Side-chain changes in a nanobody against an actinomycete AMP-binding protein

The starting design is a 122-residue nanobody that sits on an AMP-binding protein from Actinomycetes, using its framework as well as CDR2 and CDR3. Nothing here has been measured: the structures and all effects on binding are model predictions.

Target sequence, possibly a single domain: MTDPRPMSATLCDAFQRTAAVAPDTVALRTVGATRTVTWRALAEDVRLLAAGLAGLGVRRGDTVALMMTNRVEFFPVDLAAQHLGAIPFSVYNTLPAAQLAHVLRNSGSRVMVCETQYLPVVRESGVAVEHLILVDGDEVPAGGEETRTADDETMTYGDEAKPAEGTLSLEILRARGRANTSFDFDAAWRAVQPDDVL

Starting nanobody: QVQLVETGGGLVQAGGSLRLSCAASGNIFSINTMGWYRQAPGKQRELVAAILSSGSTYYADSVQGRFTISRDNAKNAVYLQMNSLTPEDTAVYFCNADLNIYETDDNQWAYWGQGTQVTVSS

Here is the predicted structure of the unmutated complex.
Amino acid sequence: MTDPRPMSATLCDAFQRTAAVAPDTVALRTVGATRTVTWRALAEDVRLLAAGLAGLGVRRGDTVALMMTNRVEFFPVDLAAQHLGAIPFSVYNTLPAAQLAHVLRNSGSRVMVCETQYLPVVRESGVAVEHLILVDGDEVPAGGEETRTADDETMTYGDEAKPAEGTLSLEILRARGRANTSFDFDAAWRAVQPDDVL
Amino acid sequence: QVQLVETGGGLVQAGGSLRLSCAASGNIFSINTMGWYRQAPGKQRELVAAILSSGSTYYADSVQGRFTISRDNAKNAVYLQMNSLTPEDTAVYFCNADLNIYETDDNQWAYWGQGTQVTVSS
Repeated sequence: MTDPRPMSATLCDAFQRTAAVAPDTVALRTVGATRTVTWRALAEDVRLLAAGLAGLGVRRGDTVALMMTNRVEFFPVDLAAQHLGAIPFSVYNTLPAAQLAHVLRNSGSRVMVCETQYLPVVRESGVAVEHLILVDGDEVPAGGEETRTADDETMTYGDEAKPAEGTLSLEILRARGRANTSFDFDAAWRAVQPDDVL
Repeated sequence: QVQLVETGGGLVQAGGSLRLSCAASGNIFSINTMGWYRQAPGKQRELVAAILSSGSTYYADSVQGRFTISRDNAKNAVYLQMNSLTPEDTAVYFCNADLNIYETDDNQWAYWGQGTQVTVSS
């Protein structure tokens, strides 16, 4: 505990150092495409998404549920949560609705990031996630589930069912991050603790 | 260089309407999202409305049902129709155009206009 910490004591330290010293080198290659992502572009995306998540109320120690297949969008989302000192965790993407409900209630996650294909199981789970972020689709305005009830006057199927409010695309999360100019990104990730527990 | 020029701001009575316009000029390759942001004195900047290349729209709760965003891809232009204005809508309105971070090969991901003042009097 008295030894000097290495220069990159946290994942956030290591990420930010690499982006600063080698910004124009390749950080990621997109799956199924020939395009590459530089450290500069990835760092900007991490900054925007962290500011967006902070604007949704994600704070240090909060959980962020991630439910997606293997895709490049995982990295900036996961890193953005970590830069807030939040706890991103992966939900097994084949969980039935009852098991998903248990996971979400136990984690207490107010924010979930998922693919559109998982919307049905998330909604069937009955857990009211405050913000649902879609990595692979455009945002549907609030009330998206209501559009399928053409013969029904009610907009919900039960009291525990969450309305579609709070559903955002990843692009809109970025745009909300751009608006969140009061968020101090550097202070946030510098406050992330190294491994304090031995 | 890409330039965004806002027009249509001004002074209006409460209950009135304004239409903001923003046109992008210069070498624009892949605009992913266009949007309107606003900032009142002493307040944080707020995303008011956005329109994606797919045509999907987003509205802040405070303007839902009163404001309409639209886009003319042939002109690289975005518009904001603002109806039923209230004094709380008073702000500088900024146009924004975002490129897809993952489909551009330079460090220019966003372009901003200079802002146009909207003042709603009681």

Numbering is sequential along each chain, with no antibody scheme. The nanobody's Tyr37, Leu47, Tyr58 and Asp98 meet the target helix around Ala175, while CDR2 reaches the target loop at Asp138. In CDR3, Ile101, Tyr102 and Trp109 lie against the target helix carrying Ala41 and Asp45. Each variant is built on and compared with the reference, meaning the best design so far.

Tyr58Asp/Tyr102Arg/Trp109Lys is far inferior by the score, and the model cannot place it reliably. In the reference, Tyr58 lies against target Ile172 and hydrogen-bonds to Arg176, Tyr102 rests on target Val37 and hydrogen-bonds to Asp45, and Trp109 covers target Ala41. The new charges look complementary to nearby ones, but probably cannot replace so much aromatic surface.

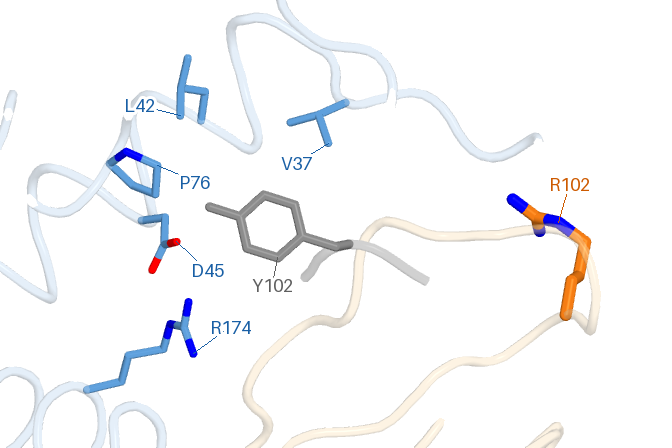
Tyr102Arg overlaid on the reference pose near target Val37 and Asp45, with the old side chain gray, the new one orange and target residues blue. Only one of the repeated predictions is pictured each time, with dashes for its possible hydrogen bonds; the text goes by what most predictions agree on, which may be fewer bonds.

With Thr33Ala/Asp98Phe, computed binding drops sharply and no dependable pose emerges. Thr33 in CDR1 only grazes target Glu171, whereas Asp98 forms a salt bridge with target Arg178. Phenylalanine cannot supply that charge, making it the likelier cause.

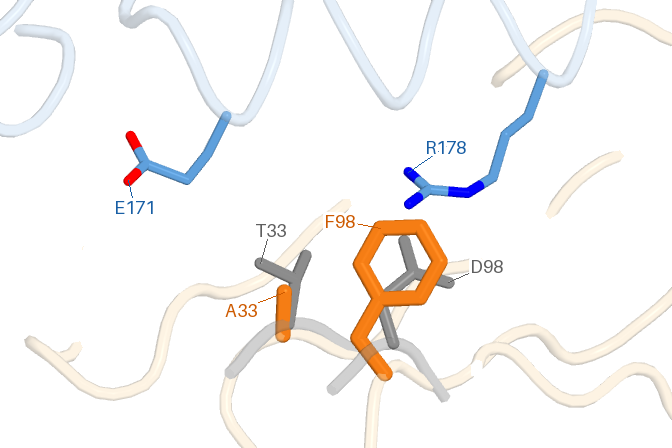
Asp98Phe and Thr33Ala overlaid on the reference pose, with target Glu171 and Arg178.

Tyr58Phe/Glu103Asp/Thr104Val is predicted to be strongly deleterious, and its placement is uncertain. Phenylalanine lacks the hydroxyl for bonding to target Arg176. The two CDR3 changes may also disturb the loop where Glu103 makes a backbone hydrogen bond to target Arg35 and Thr104 brushes it.

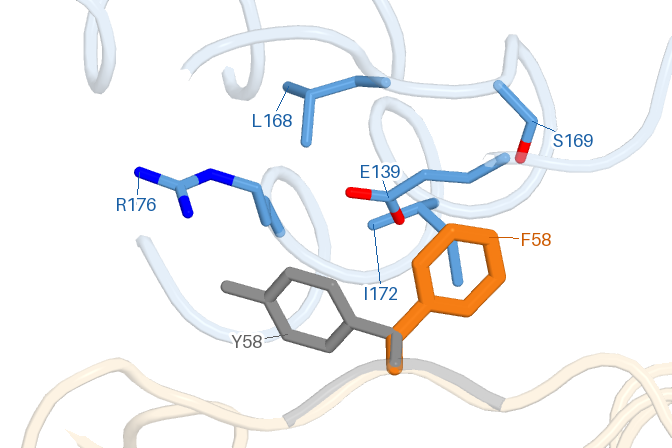
Tyr58Phe overlaid on the reference pose, near target Ile172 and Arg176.

Ser56Glu/Tyr102Lys/Glu103Thr sends computed binding far down, leaving no trustworthy pose. Ser56 in CDR2 hydrogen-bonds to target Asp138, so glutamate there would plausibly be repelled. The variant also gives up the ring at 102 and alters the residue bonded to target Arg35.

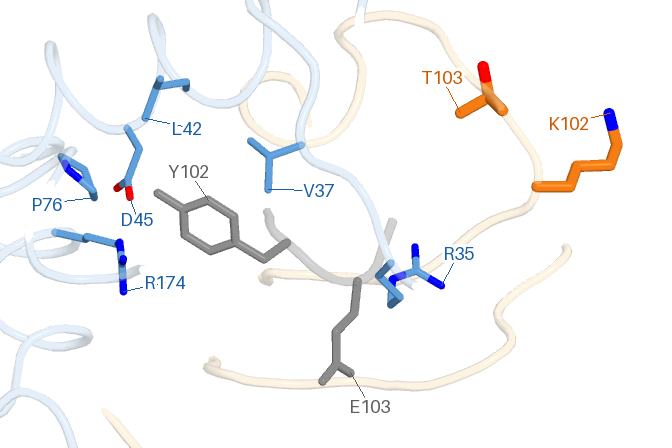
Tyr102Lys and Glu103Thr overlaid on the reference pose, with target Arg35, Val37 and Asp45.

Thr33Asp/Glu103Asp is also much inferior by the score, with no settled pose. Asp33 would put an acid beside target Glu171, and Asp103 shortens the side chain next to target Arg35. Either could contribute.

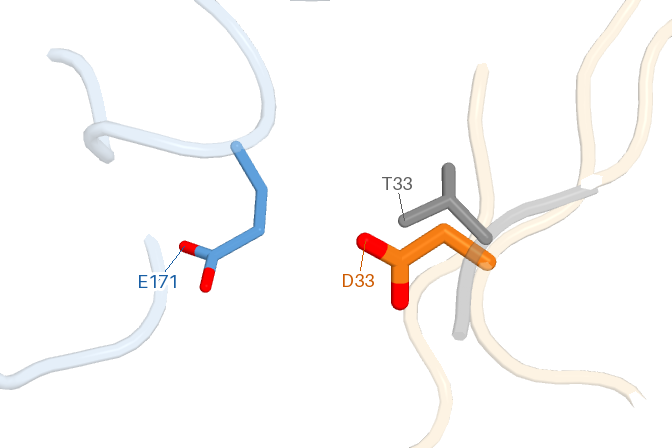
Thr33Asp overlaid on the reference pose beside target Glu171.

For Ser56Ala/Tyr102Arg, the prediction is strongly deleterious and the docking unreliable. Alanine removes the hydroxyl that bonds to target Asp138. Arginine could in principle pair with target Asp45, but may be a poor substitute for a ring against Val37.

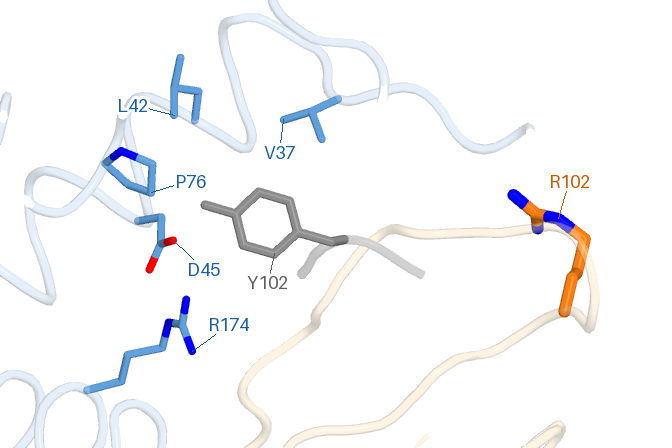
Tyr102Arg overlaid on the reference pose, with target Val37, Asp45 and Arg174.

Tyr58Asn/Tyr102Phe/Trp109Tyr lowers computed binding greatly, again without a credible pose. Phe102 has no hydroxyl for target Asp45, Tyr109 offers a smaller ring to target Ala41, and Asn58 is probably too short to span target Ile172 and Arg176. Their separate costs are unknown.

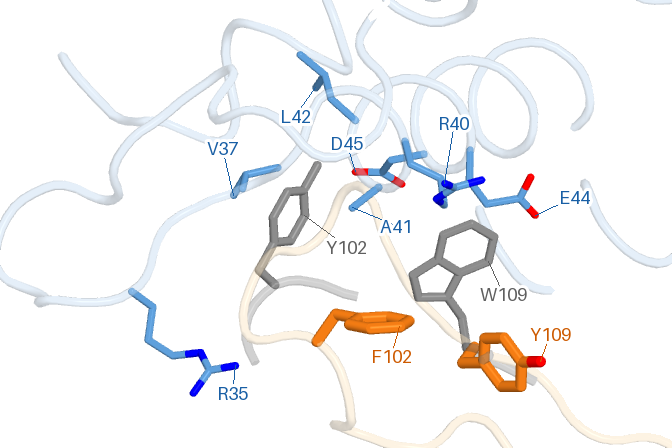
Tyr102Phe and Trp109Tyr overlaid on the reference pose, near target Val37, Ala41, Glu44 and Asp45.

Glu103Asp/Thr104Ala is far inferior by the score. The nanobody shifts, Asp103 retains only a glancing contact with target Arg35 in place of the backbone hydrogen bond, and Ala104 makes no lasting contact. Trp109 gains packing on target Leu48, but Tyr102 loses it on target Asp45 and Gln44 on target Asn180. These mild-looking changes may act through the shape of CDR3.

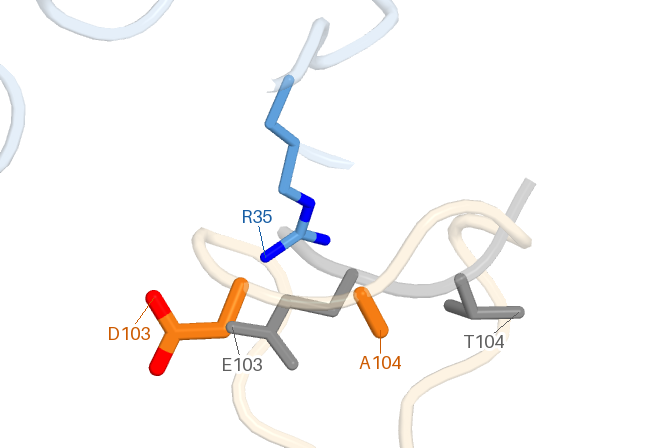
Glu103Asp and Thr104Ala beside target Arg35.

With Tyr102Gln/Asp105Arg, computed binding goes down. Gln102 merely skims target Arg35, Thr36 and Val37, losing the tyrosine's packing and hydrogen bonds, and Arg105 loses the aspartate's light touch on target Arg35. The pose moves, and new contacts from Thr33, Leu52 and Ser53 to target Glu171 apparently fail to compensate.

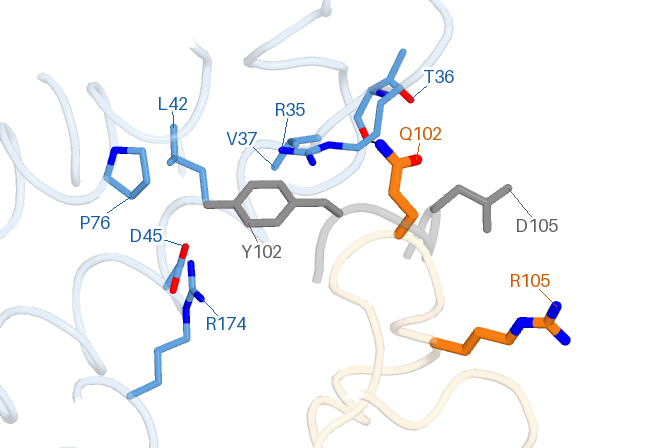
Tyr102Gln and Asp105Arg near target Arg35, Thr36, Val37 and Asp45.

Tyr58Lys/Tyr102Trp is predicted to be highly deleterious, and its position cannot be pinned down. Lysine would bring a positive charge toward target Arg176, where tyrosine made a hydrogen bond. Tryptophan stays aromatic, but is bulkier and lacks the hydroxyl for target Asp45.

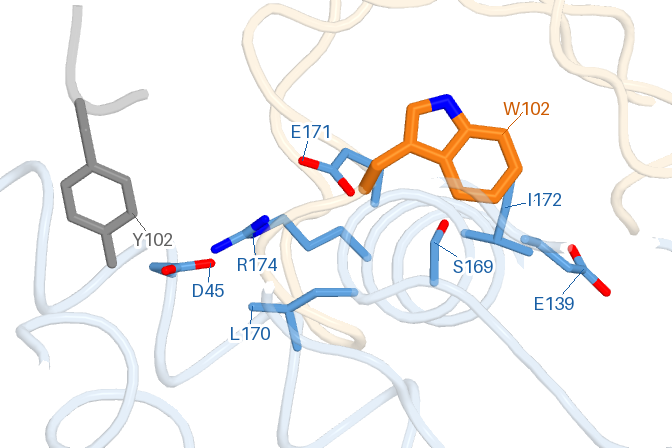
Tyr102Trp overlaid on the reference pose, near target Asp45, Glu171 and Arg174.

Phe29Ser/Asn107Asp/Gln108Glu is superior by the score and becomes the reference. None of the original residues, in CDR1 and CDR3, holds a steady target contact. Afterwards Asp107 just reaches target Arg40, a suitable neighbor for an acid, and the nanobody's Asn32 gains a hydrogen bond to target Glu171. The benefit may be indirect, and no single change can be credited.

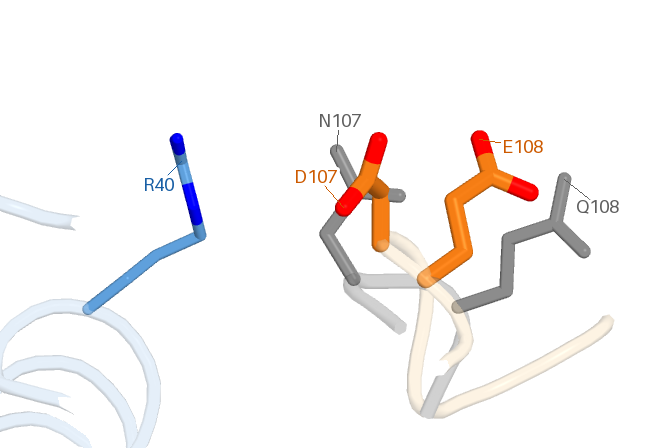
Asn107Asp and Gln108Glu near target Arg40, with the old nanobody overlaid on the new pose.

Leu52Trp/Ser56Tyr/Ile101Arg takes computed binding far below the new reference and yields no reliable pose. Leu52 fits against target Glu171 and Ile172, Ser56 bonds to target Asp138, and Ile101 lies on target Ala41 and Asp45. Enlarging all three may crowd the interface.

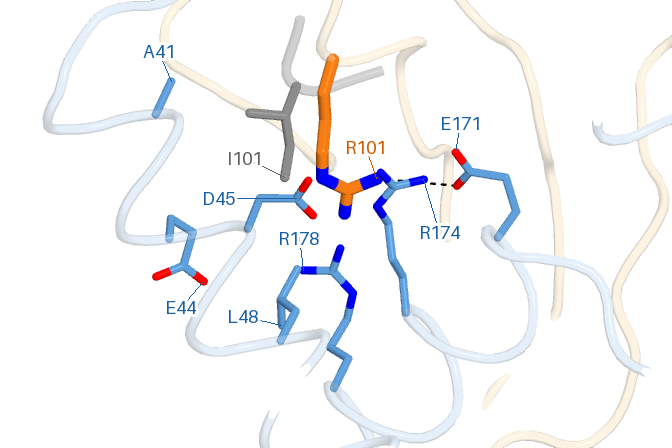
Ile101Arg near target Ala41, Glu44 and Asp45.

Leu52Ile/Tyr59Trp is much inferior by the score. Ile52 keeps the packing on target Ile172 but loses Glu171, while Trp59 grazes target Ala161 from a position that had no steady contact. Tyr58 gains packing on target Arg176, but Asp98 loses it on target Arg178, and Gln44 loses its hydrogen bond to target Ser182. These modest differences do not fully explain so large a drop.

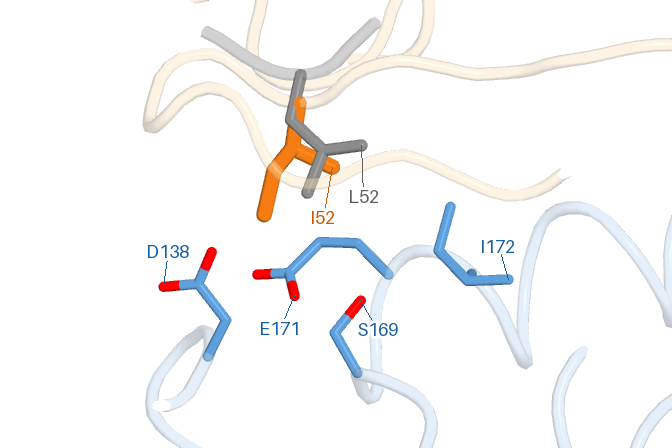
Leu52Ile near target Asp138, Glu171 and Ile172.

Thr33His/Asp98Trp/Ile101Lys is predicted to be severely deleterious, with no clear placement. Tryptophan cannot keep the salt bridge to target Arg178, lysine replaces a branched hydrophobic group on target Ala41, and histidine adds bulk near target Glu171. The lost charge pair is one plausible cause.

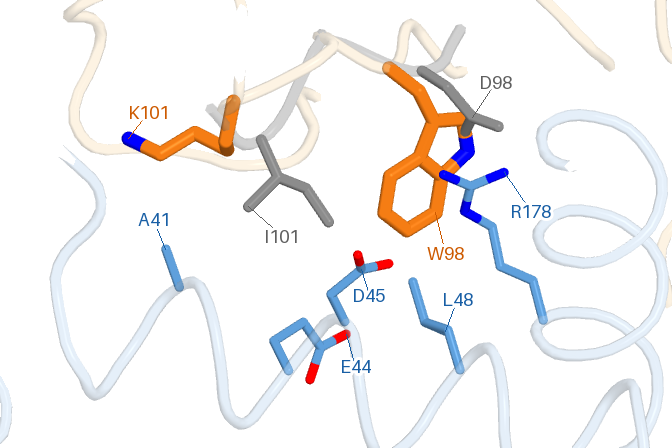
Asp98Trp and Ile101Lys with target Ala41, Asp45 and Arg178.

Computed binding goes down with Leu52Phe/Asp98Asn. The pose shifts, though Phe52 still lies against target Glu171 and Ile172. Asn98 stays against target Arg178, but a neutral hydrogen bond replaces the salt bridge. This suggests that the charge matters, although the larger ring at 52 may share the blame.

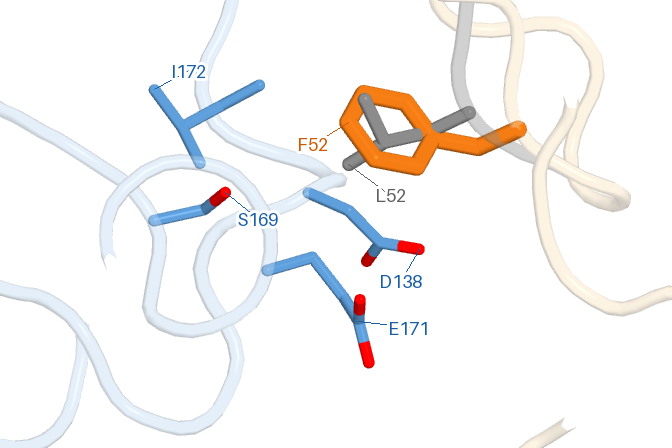
Leu52Phe near target Asp138, Glu171 and Ile172.

Leu99Lys/Glu103Arg is predicted to be beneficial and is carried forward. Position 99 has no steady target contact before or after. Glu103 only rested against target Arg35 in the reference, whereas Arg103 makes a backbone hydrogen bond to it and forms salt bridges with target Asp138 and Glu139, despite the like charge of target Arg71 nearby. Asp105 gains a salt bridge to target Arg35 and Asn32 a hydrogen bond to target Asp138, on which Ser56 no longer packs. Arginine's reach to the acidic loop is the likeliest explanation, though it is not tested alone.

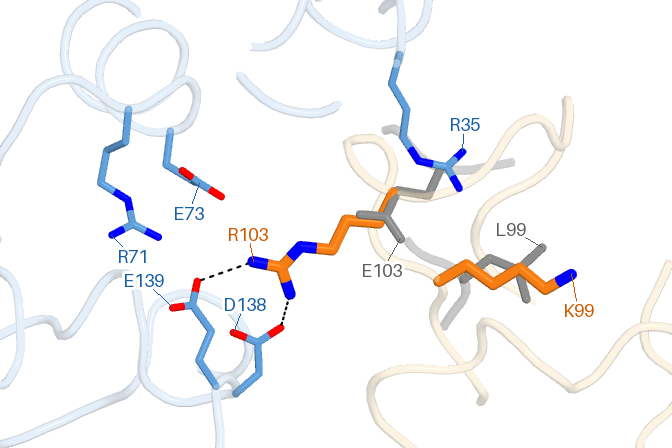
Glu103Arg and Leu99Lys, with target Arg35, Arg71, Asp138 and Glu139.

The best design overall is therefore Phe29Ser/Leu99Lys/Glu103Arg/Asn107Asp/Gln108Glu. It is superior to the start by the score, and its interface is modelled with confidence.

Final nanobody: QVQLVETGGGLVQAGGSLRLSCAASGNISSINTMGWYRQAPGKQRELVAAILSSGSTYYADSVQGRFTISRDNAKNAVYLQMNSLTPEDTAVYFCNADKNIYRTDDDEWAYWGQGTQVTVSS

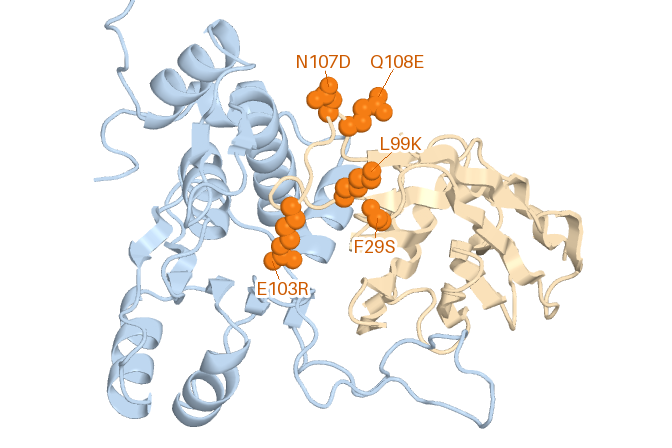
The whole final complex, with the target pale blue, the nanobody pale orange and side chains that differ from the start as orange spheres.

Since every variant combines changes, the preferences at single positions are inferences. The predictions favor keeping the nanobody's aromatic contacts: Tyr58 at target Ile172 and Arg176, Tyr102 at target Val37 and Asp45, and Trp109 at target Ala41 and Glu44. Both tyrosines offer a ring and a hydrogen bond together. Leu52 and Ile101 supply medium-sized aliphatic packing, and framework Tyr37, Gln44, Arg45 and Leu47, never varied, hold the target stretch from Ala175 to Ser182.

For polar contacts, the predictions favor an acid at nanobody position 98 for target Arg178, an acid at 105 for target Arg35, and arginine at 103 for target Asp138 and Glu139, with small polar residues such as Asn32 and Ser56 near that acidic loop. They disfavor variants that trade the interface rings for charges, add bulk at 52 or 101, neutralize 98, shorten 103, or put acids at 33 or 56 beside the target's own.